The target is D-glycero-beta-D-manno-heptose 1-phosphate adenylyltransferase from Flavobacteriales.

Target sequence: MSNAKIISLSQAEMDAEHWKSNGKTVVFTNGVFDIMHKGHCQYLKEASKMGDRLIIGLNSDASVKRLGKGDKRPINDQDARAFVLSCLYFIDAIVVFDQDTPLEIIQVIKPNILVKGGDYYESETDKSSDKYIVGSDIVKEEGGKVRTIDLVEGYSTTSIIEKMKNG

Starting minibinder sequence: SIEEIFERVANADPSQRRELARESYDAAYEARQQRARGEISDEEYLLMFATLYNLYQHLKTDDEEAARRYLRAARYYLELLRELRQ

Predicted complex (target, then binder):
């Protein structure tokens, strides 16, 4: 059986338009979500509390490989990553994207609140990339808001890598 | 039925657009659930969704040219759905 939360961009467009037309606040965030841990779940739960519906943009396997994090594949493929996310009760929709950024998804659904979590996507090698949020101008132009979530001591990508190297 | 929704949308006046958009959305959502439960095939679902998505967009747009394209697309997919069911 297919998963009703893992949907196409056209399905997400229709959902978002319908929800917004009925006064619901649509929240959007994106990520790889490869090895889910407490920090991911706290981040996503806090994002969901900012509105009524939470849509996740999930990087496809191909998208992840192009991010320049080495020749390692994501540990879990996109179907597995999407399935795990779909098990969280506070996530309403998951859209897998092949592009390098979720810009197209943001342009199409125009969420009321765009959320960025620095701890899961932060790269210390590209400081200029860390200073802007893709799609923030579109969201603000449409009357929406951009938010960040300061999370989760000990669960940053850097912290996890250090623990793995020292173990 | 999806055919009844199509005919009502095709003949809608402006005061009916909000209600019909909601009905189109509800039908598309039900089709998604039917597919998730294995009650309809992927092909049947995709044609149902394509029909209802285009009806929904037809009802939501203020662009007359786009509205005509959406309704034409919805009719096309509905005809394919009829063929699939026969």
């Amino acid at each position: 059986m297919s998963n009703a939360k893992i949907i196409s961009l056209s399905q997400a467009e229709m959902d978002a338009e319908h929800w917004k037309s009925n006064g619901k606040t649509v929240v959007f965030t994106n990520g790889v979500f490869d090895i889910m841990h407490k920090g991911h779940c706290q981040y996503l739960k806090e994002a969901s509390k900012m509105g009524d519906r939470l849509i996740i943009g999930l990087n496809s396997d191909a998208s992840v490989k192009r991010l320049g994090k080495g020749d390692k594949r994501p540990i879990n493929d996109q179907d597995a990553r999407a399935f795990v996310l779909s098990c969280l009760y506070f996530i309403d929709a998951i859209v897998v994207f092949d592009q390098d950024t979720p810009l197209e998804i943001i342009q199409v659904i125009k969420p009321n609140i765009l959320v960025k979590g620095g701890d899961y996507y932060e790269s210390e090698t590209d400081k200029s990339s860390d200073k802007y949020i893709v799609g923030s101008d579109i969201v603000k132009e449409e009357g929406g808001k951009v938010r960040t979530i300061d999370l989760v001591e000990g669960y940053s990508t850097t912290s996890i890598i250090e623990k793995m190297k020292n173990g | 039925s999806i055919e009844e929704i199509f005919e009502r949308v095709a003949n809608a006046d402006p005061s009916q657009r909000r209600e019909l958009a909601r009905e189109s959305y509800d039908a598309a959502y039900e089709a998604r659930q039917q597919r998730a439960r294995g009650e309809i095939s992927d092909e049947e679902y995709l044609l149902m969704f394509a029909t209802l998505y285009n009806l929904y967009q037809h009802l939501k747009t203020d662009d007359e040219e786009a509205a005509r394209r959406y309704l034409r697309a919805a009719r096309y997919y509905l005809e394919l759905l009829r063929e699939l069911r026969q």

Every structure described here, and every gain, loss or tie in binding, is a computational estimate rather than a measurement.

## Variant 1: Y53F

Problem: Y53, in the binder's third helix, packs against target S10 and E13 and hydrogen-bonds to E13. Summarise the predicted binding consequence of Y53F.

Solution: Reduced binding is predicted, and the variant cannot be placed reliably on the target. Phenylalanine keeps the ring but lacks the hydroxyl, so the bond to E13 probably matters.

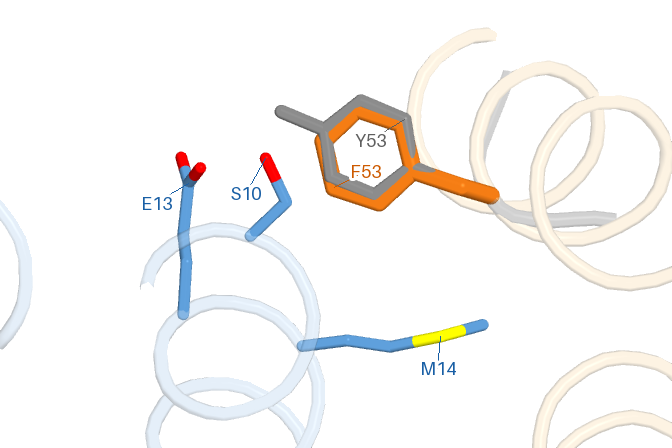
Y53F beside target S10, E13 and M14, with the old side chain gray, the new one orange and target residues blue. Dashes in these pictures mark polar contacts in a single prediction; the text goes by what most predictions agree on, which may be fewer bonds.

## Variant 2: Y25H

Problem: Binder Y25, in helix 2, lies against target M14, D15 and H18 and hydrogen-bonds to D15. Is Y25H expected to out-bind the running best, still the starting design?

Solution: No, it falls short, and its placement is uncertain. Histidine can form hydrogen bonds, but may be too short to reproduce tyrosine's link to D15.

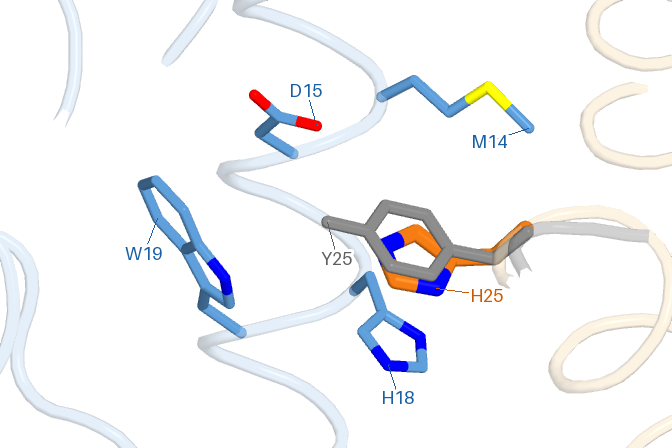
Y25H, overlaid on the earlier pose, near target M14, D15, H18 and W19.

## Variant 3: Q57Y

Problem: Binder Q57, in helix 3, only grazes target E13. How does Q57Y look for predicted binding?

Solution: Very poor; binding deteriorates sharply, and no dependable pose emerges. A bulky, uncharged ring may fit badly beside this acidic part of the target.

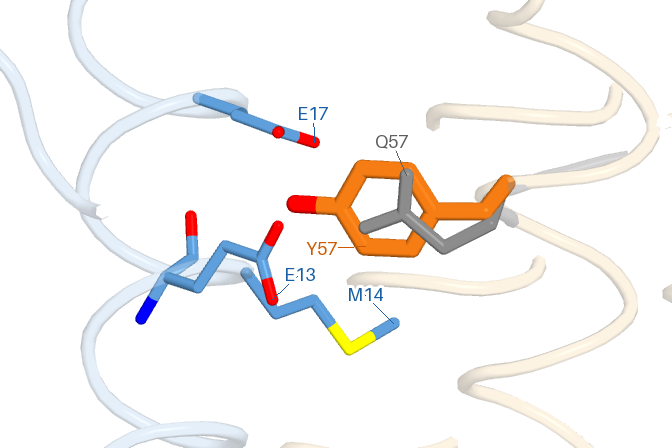
Q57Y, overlaid on the earlier pose, near target E13, M14 and E17.

## Variant 4: R32M

Problem: Binder R32, in helix 2, packs against target A4 and I7 and forms a salt bridge with D15. Summarise the predicted effect of R32M.

Solution: Greatly reduced binding is predicted, with no trustworthy pose. Methionine offers a long, greasy chain but cannot pair with D15, suggesting that packing alone is insufficient here.

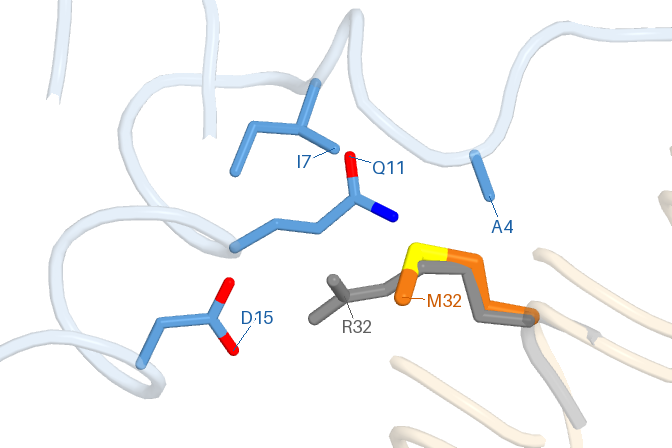
R32M, overlaid on the earlier pose, near target A4, I7, Q11 and D15.

## Variant 5: Y25F

Problem: Binder Y25 rests its ring on target M14, D15 and H18 and hydrogen-bonds to D15. Can Y25F out-bind the running best in the predictions?

Solution: No, it falls far short, and its position on the target is unresolved. Only the hydroxyl is removed, which points to the D15 bond as an anchor. Histidine's milder loss might reflect the polarity it retains.

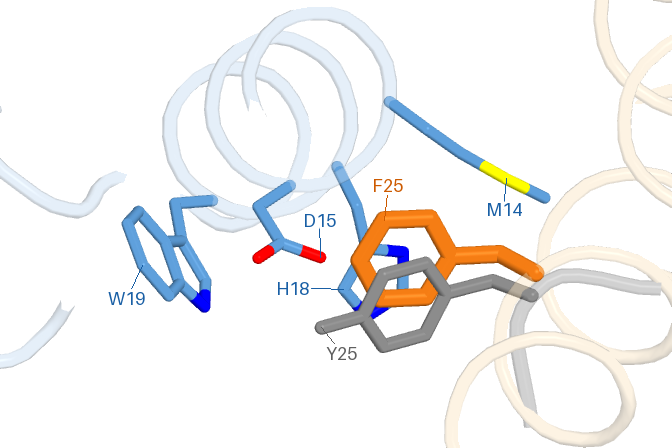
Y25F, overlaid on the earlier pose, near target M14, D15, H18 and W19.

## Variant 6: Q57K

Problem: Binder Q57 makes only glancing contact with target E13. How does Q57K look for predicted binding?

Solution: Promising: binding improves, and this becomes the running best. K57 forms a salt bridge with E13. Lysine's positive charge, on a long flexible chain, likely complements the acid better than neutral glutamine does.

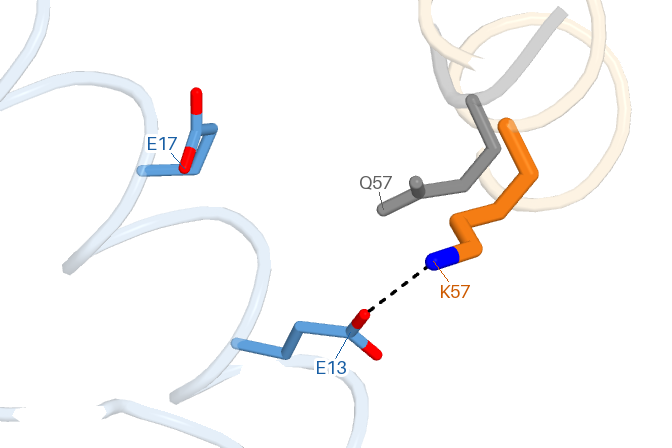
Q57K beside target E13 and E17.

## Variant 7: R22Q

Problem: Binder R22, in helix 2, brushes target H18. Summarise the predicted consequence of adding R22Q.

Solution: Enhanced binding is predicted, so R22Q is carried forward. Q22 hydrogen-bonds to H18, perhaps because a shorter, neutral amide fits there more easily. Other changes may contribute: binder Y56 now packs on H18 and bonds to its backbone, and binder R35 gains a hydrogen bond to target S2. Binder K60, however, loses a salt bridge with target E17.

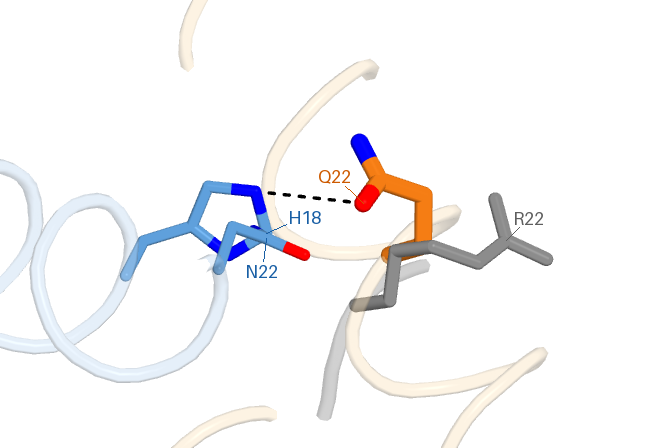
R22Q beside target H18 and N22.

## Variant 8: R35E

Problem: Binder R35, in helix 2, packs against and hydrogen-bonds to S2 in a target loop. Is R35E expected to out-bind the running best?

Solution: No, it falls short. E35 still bonds to S2 but no longer packs against it, and binder Y45 loses its packing on target Q11. Arginine's length or charge seems to supply something beyond the hydrogen bond.

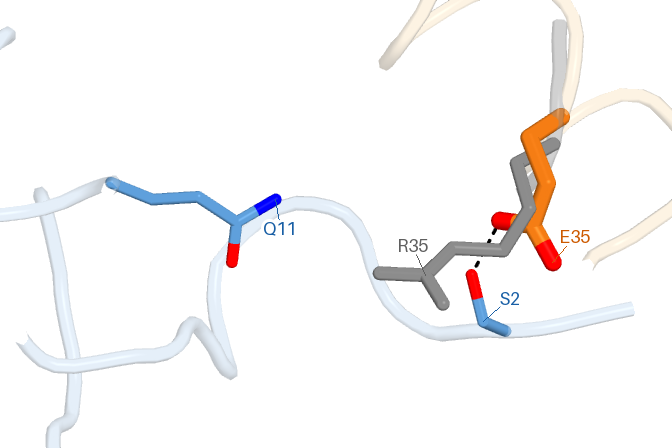
R35E with target S2 and Q11.

## Variant 9: F49Y

Problem: Binder F49, in helix 3, sits against target S10, Q11 and M14. How does F49Y look for predicted binding?

Solution: Poor; binding deteriorates. Y49 hydrogen-bonds to the backbone of S10 and Q11 but keeps its packing only on Q11. Packing also disappears between binder Y45 and target Q11, and between binder Y53 and target E13. Accommodating the hydroxyl apparently costs more than the new bonds repay.

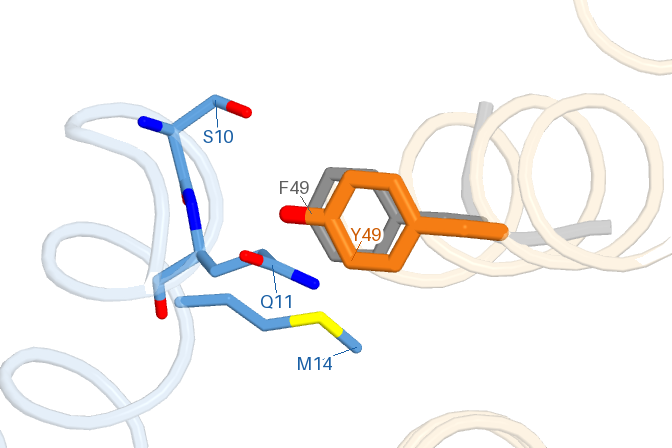
F49Y against target S10, Q11 and M14.

## Variant 10: K57V

Problem: In the running best, binder K57 forms salt bridges with target E13 and E17. Summarise the predicted consequence of K57V.

Solution: Greatly reduced binding is predicted, without a reliable pose. Valine has neither the charge nor the reach to engage these glutamates, and its branched shape is also less favorable in a helix.

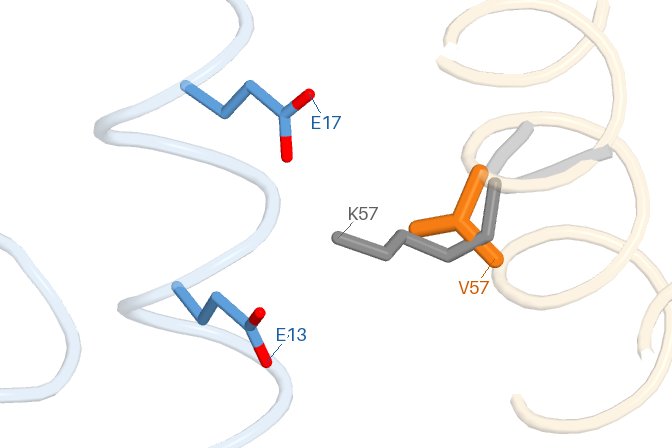
K57V, overlaid on the earlier pose, near target E13 and E17.

## Variant 11: S24T

Problem: Binder S24, in helix 2, is only just in contact with target M14. Is S24T expected to out-bind the running best?

Solution: Yes, it is, and S24T is kept. T24 still only skims M14, so direct contact does not explain the gain. The added methyl may subtly adjust the helices. Binder Y53 gains packing on target S10 and binder K60 regains target E17, while binder R35, Y56 and K57 lose their respective links to the S2 hydrogen-bond partner, the H18 packing surface and the E17 charge on the target.

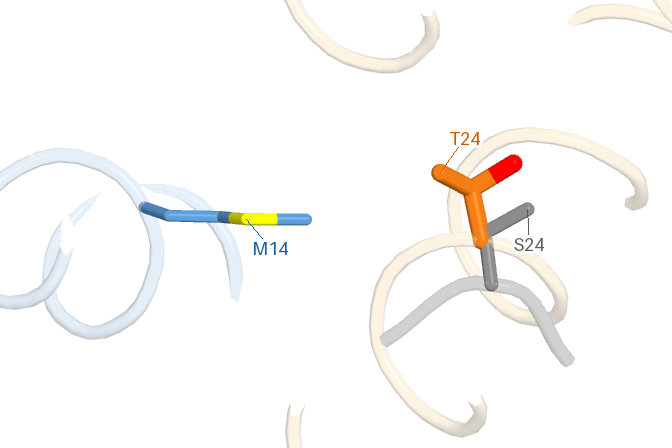
S24T near target M14.

## Variant 12: R32K

Problem: Binder R32 bridges to target D15 while lying against A4 and I7. How does R32K look for predicted binding?

Solution: Very poor; binding deteriorates sharply. K32 merely brushes A4, I7 and Q11, and the salt bridge is gone. With methionine also losing heavily, the site appears to need arginine's combination of reach and a broad charged tip.

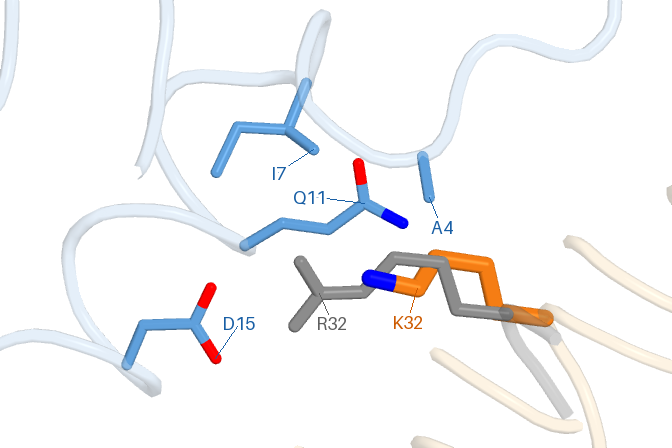
R32K near target A4, I7, Q11 and D15.

## Variant 13: R18F

Problem: Binder R18, in helix 2, lightly touches target S21. Summarise the predicted consequence of R18F.

Solution: Enhanced binding is predicted, and R18F joins the running best. F18 only grazes target S21 and N22, so the contacts leave the improvement unexplained.

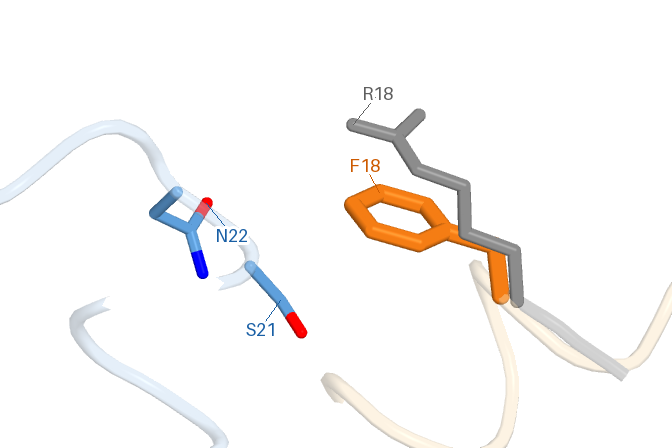
R18F near target S21 and N22.

## Variant 14: K57R

Problem: Binder K57 now forms its salt bridge with target E13 alone. Can K57R out-bind the running best in the predictions?

Solution: No, it falls short. R57 holds no consistent target contact despite its positive charge, suggesting that lysine's shape matters too. Helix 2 also changes partners. Binder Y25 gives up its bond and packing with target D15 and picks up E17 and S21. Binder D26 bonds to target H18, and binder Q22 loses the bond it has been making to target N22.

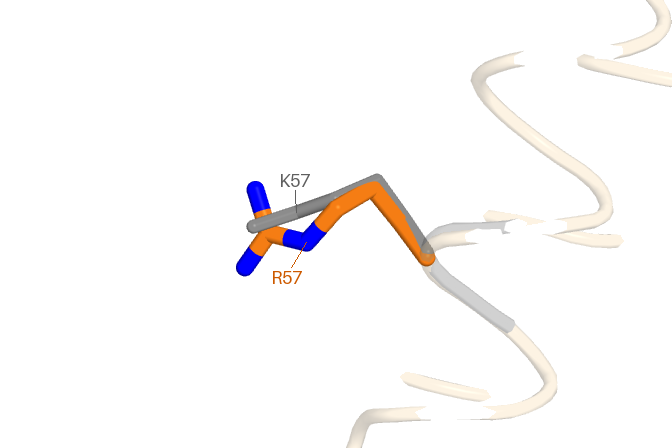
K57R, with the old binder overlaid on the new pose and no target residue close enough to draw.

## Variant 15: Y56F

Problem: Binder Y56, in helix 3, packs on target M14 and E17 and hydrogen-bonds to the backbone of H18. How does Y56F look for predicted binding?

Solution: Unremarkable, with binding about unchanged, so the running best keeps Y56. F56 loses the hydrogen bond but still packs on both residues. The ring seems to do most of the work here.

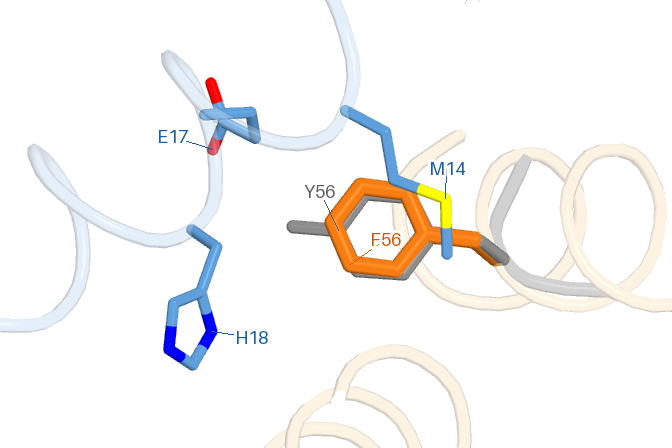
Y56F beside target M14, E17 and H18.

## Variant 16: Y53F

Problem: Binder Y53 now packs against target M14 as well as S10 and E13, and still hydrogen-bonds to E13. Summarise the predicted consequence of Y53F in this background.

Solution: Greatly reduced binding is predicted. F53 keeps S10 and M14 but loses E13, and the binder shifts. As with K57R, binder Y25 leaves target D15 for E17 and S21, binder D26 bonds to target H18, and binder Q22 releases target N22. The hydroxyl probably helps hold the whole interface in register.

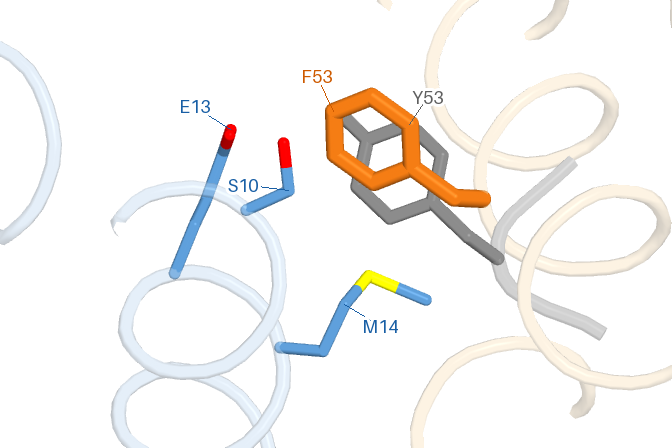
Y53F beside target S10, E13 and M14.

## Variant 17: Y56R

Problem: Binder Y56 covers target M14 and E17 and bonds to the H18 backbone. Is Y56R expected to out-bind the running best?

Solution: No, it falls far short. R56 forms salt bridges with E13 and E17 and still packs on M14, but binder Y25 trades target D15 for E17. Binder D26 bonds to target H18 and N22, while binder Q22 loses N22. Since phenylalanine is tolerated, the new charge pairs seem unable to make up for the missing ring and the disturbed D15 anchor.

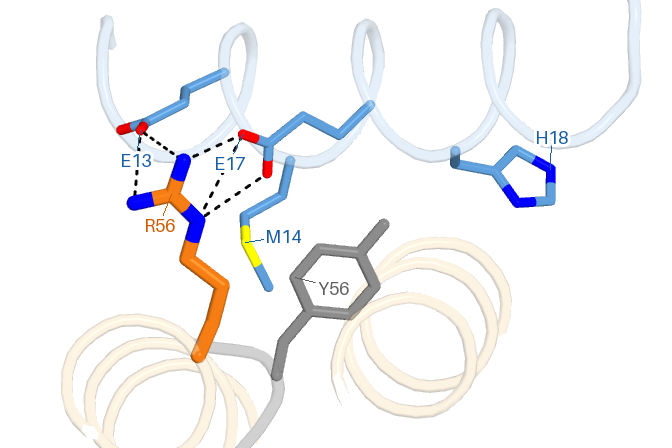
Y56R near target E13, M14, E17 and H18.

## What the target wants

The best design overall carries R18F+R22Q+S24T+Q57K. Its predicted binding is far better than that of the starting design, and its interface is modelled with confidence.

Final sequence: SIEEIFERVANADPSQRFELAQETYDAAYEARQQRARGEISDEEYLLMFATLYNLYKHLKTDDEEAARRYLRAARYYLELLRELRQ

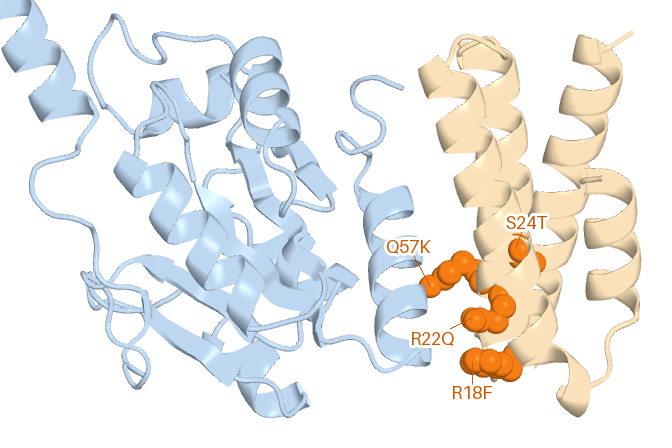
The final complex, with the target pale blue, the binder pale orange and the side chains that differ from the start as orange spheres.

The predictions favor a binder that surrounds target M14 with nonpolar surface, supplied by Y25, A28, F49, Y53 and Y56. Binder position 49 does better with phenylalanine than tyrosine, while position 56 accepts either ring.

Around that core, the target's acids call for specific partners. Target D15 is best served by binder Y25 and R32, and target E13 by binder Y53 and K57. Binder K60 pairs with target E17, and binder Y45 hydrogen-bonds to target Q11. At the binder's rim, the predictions prefer glutamine at 22, which finally bonds to target N22, and arginine over glutamate at 35. They also favor T24 and F18, for unclear reasons.

The changes to avoid, by these predictions, are removing the hydroxyl at binder position 25 or 53, swapping R32 for lysine or methionine, and placing tyrosine, valine or arginine at 57. Extra hydrogen bonds or salt bridges are also unfavorable when they cost existing packing and anchors, as with F49Y and Y56R.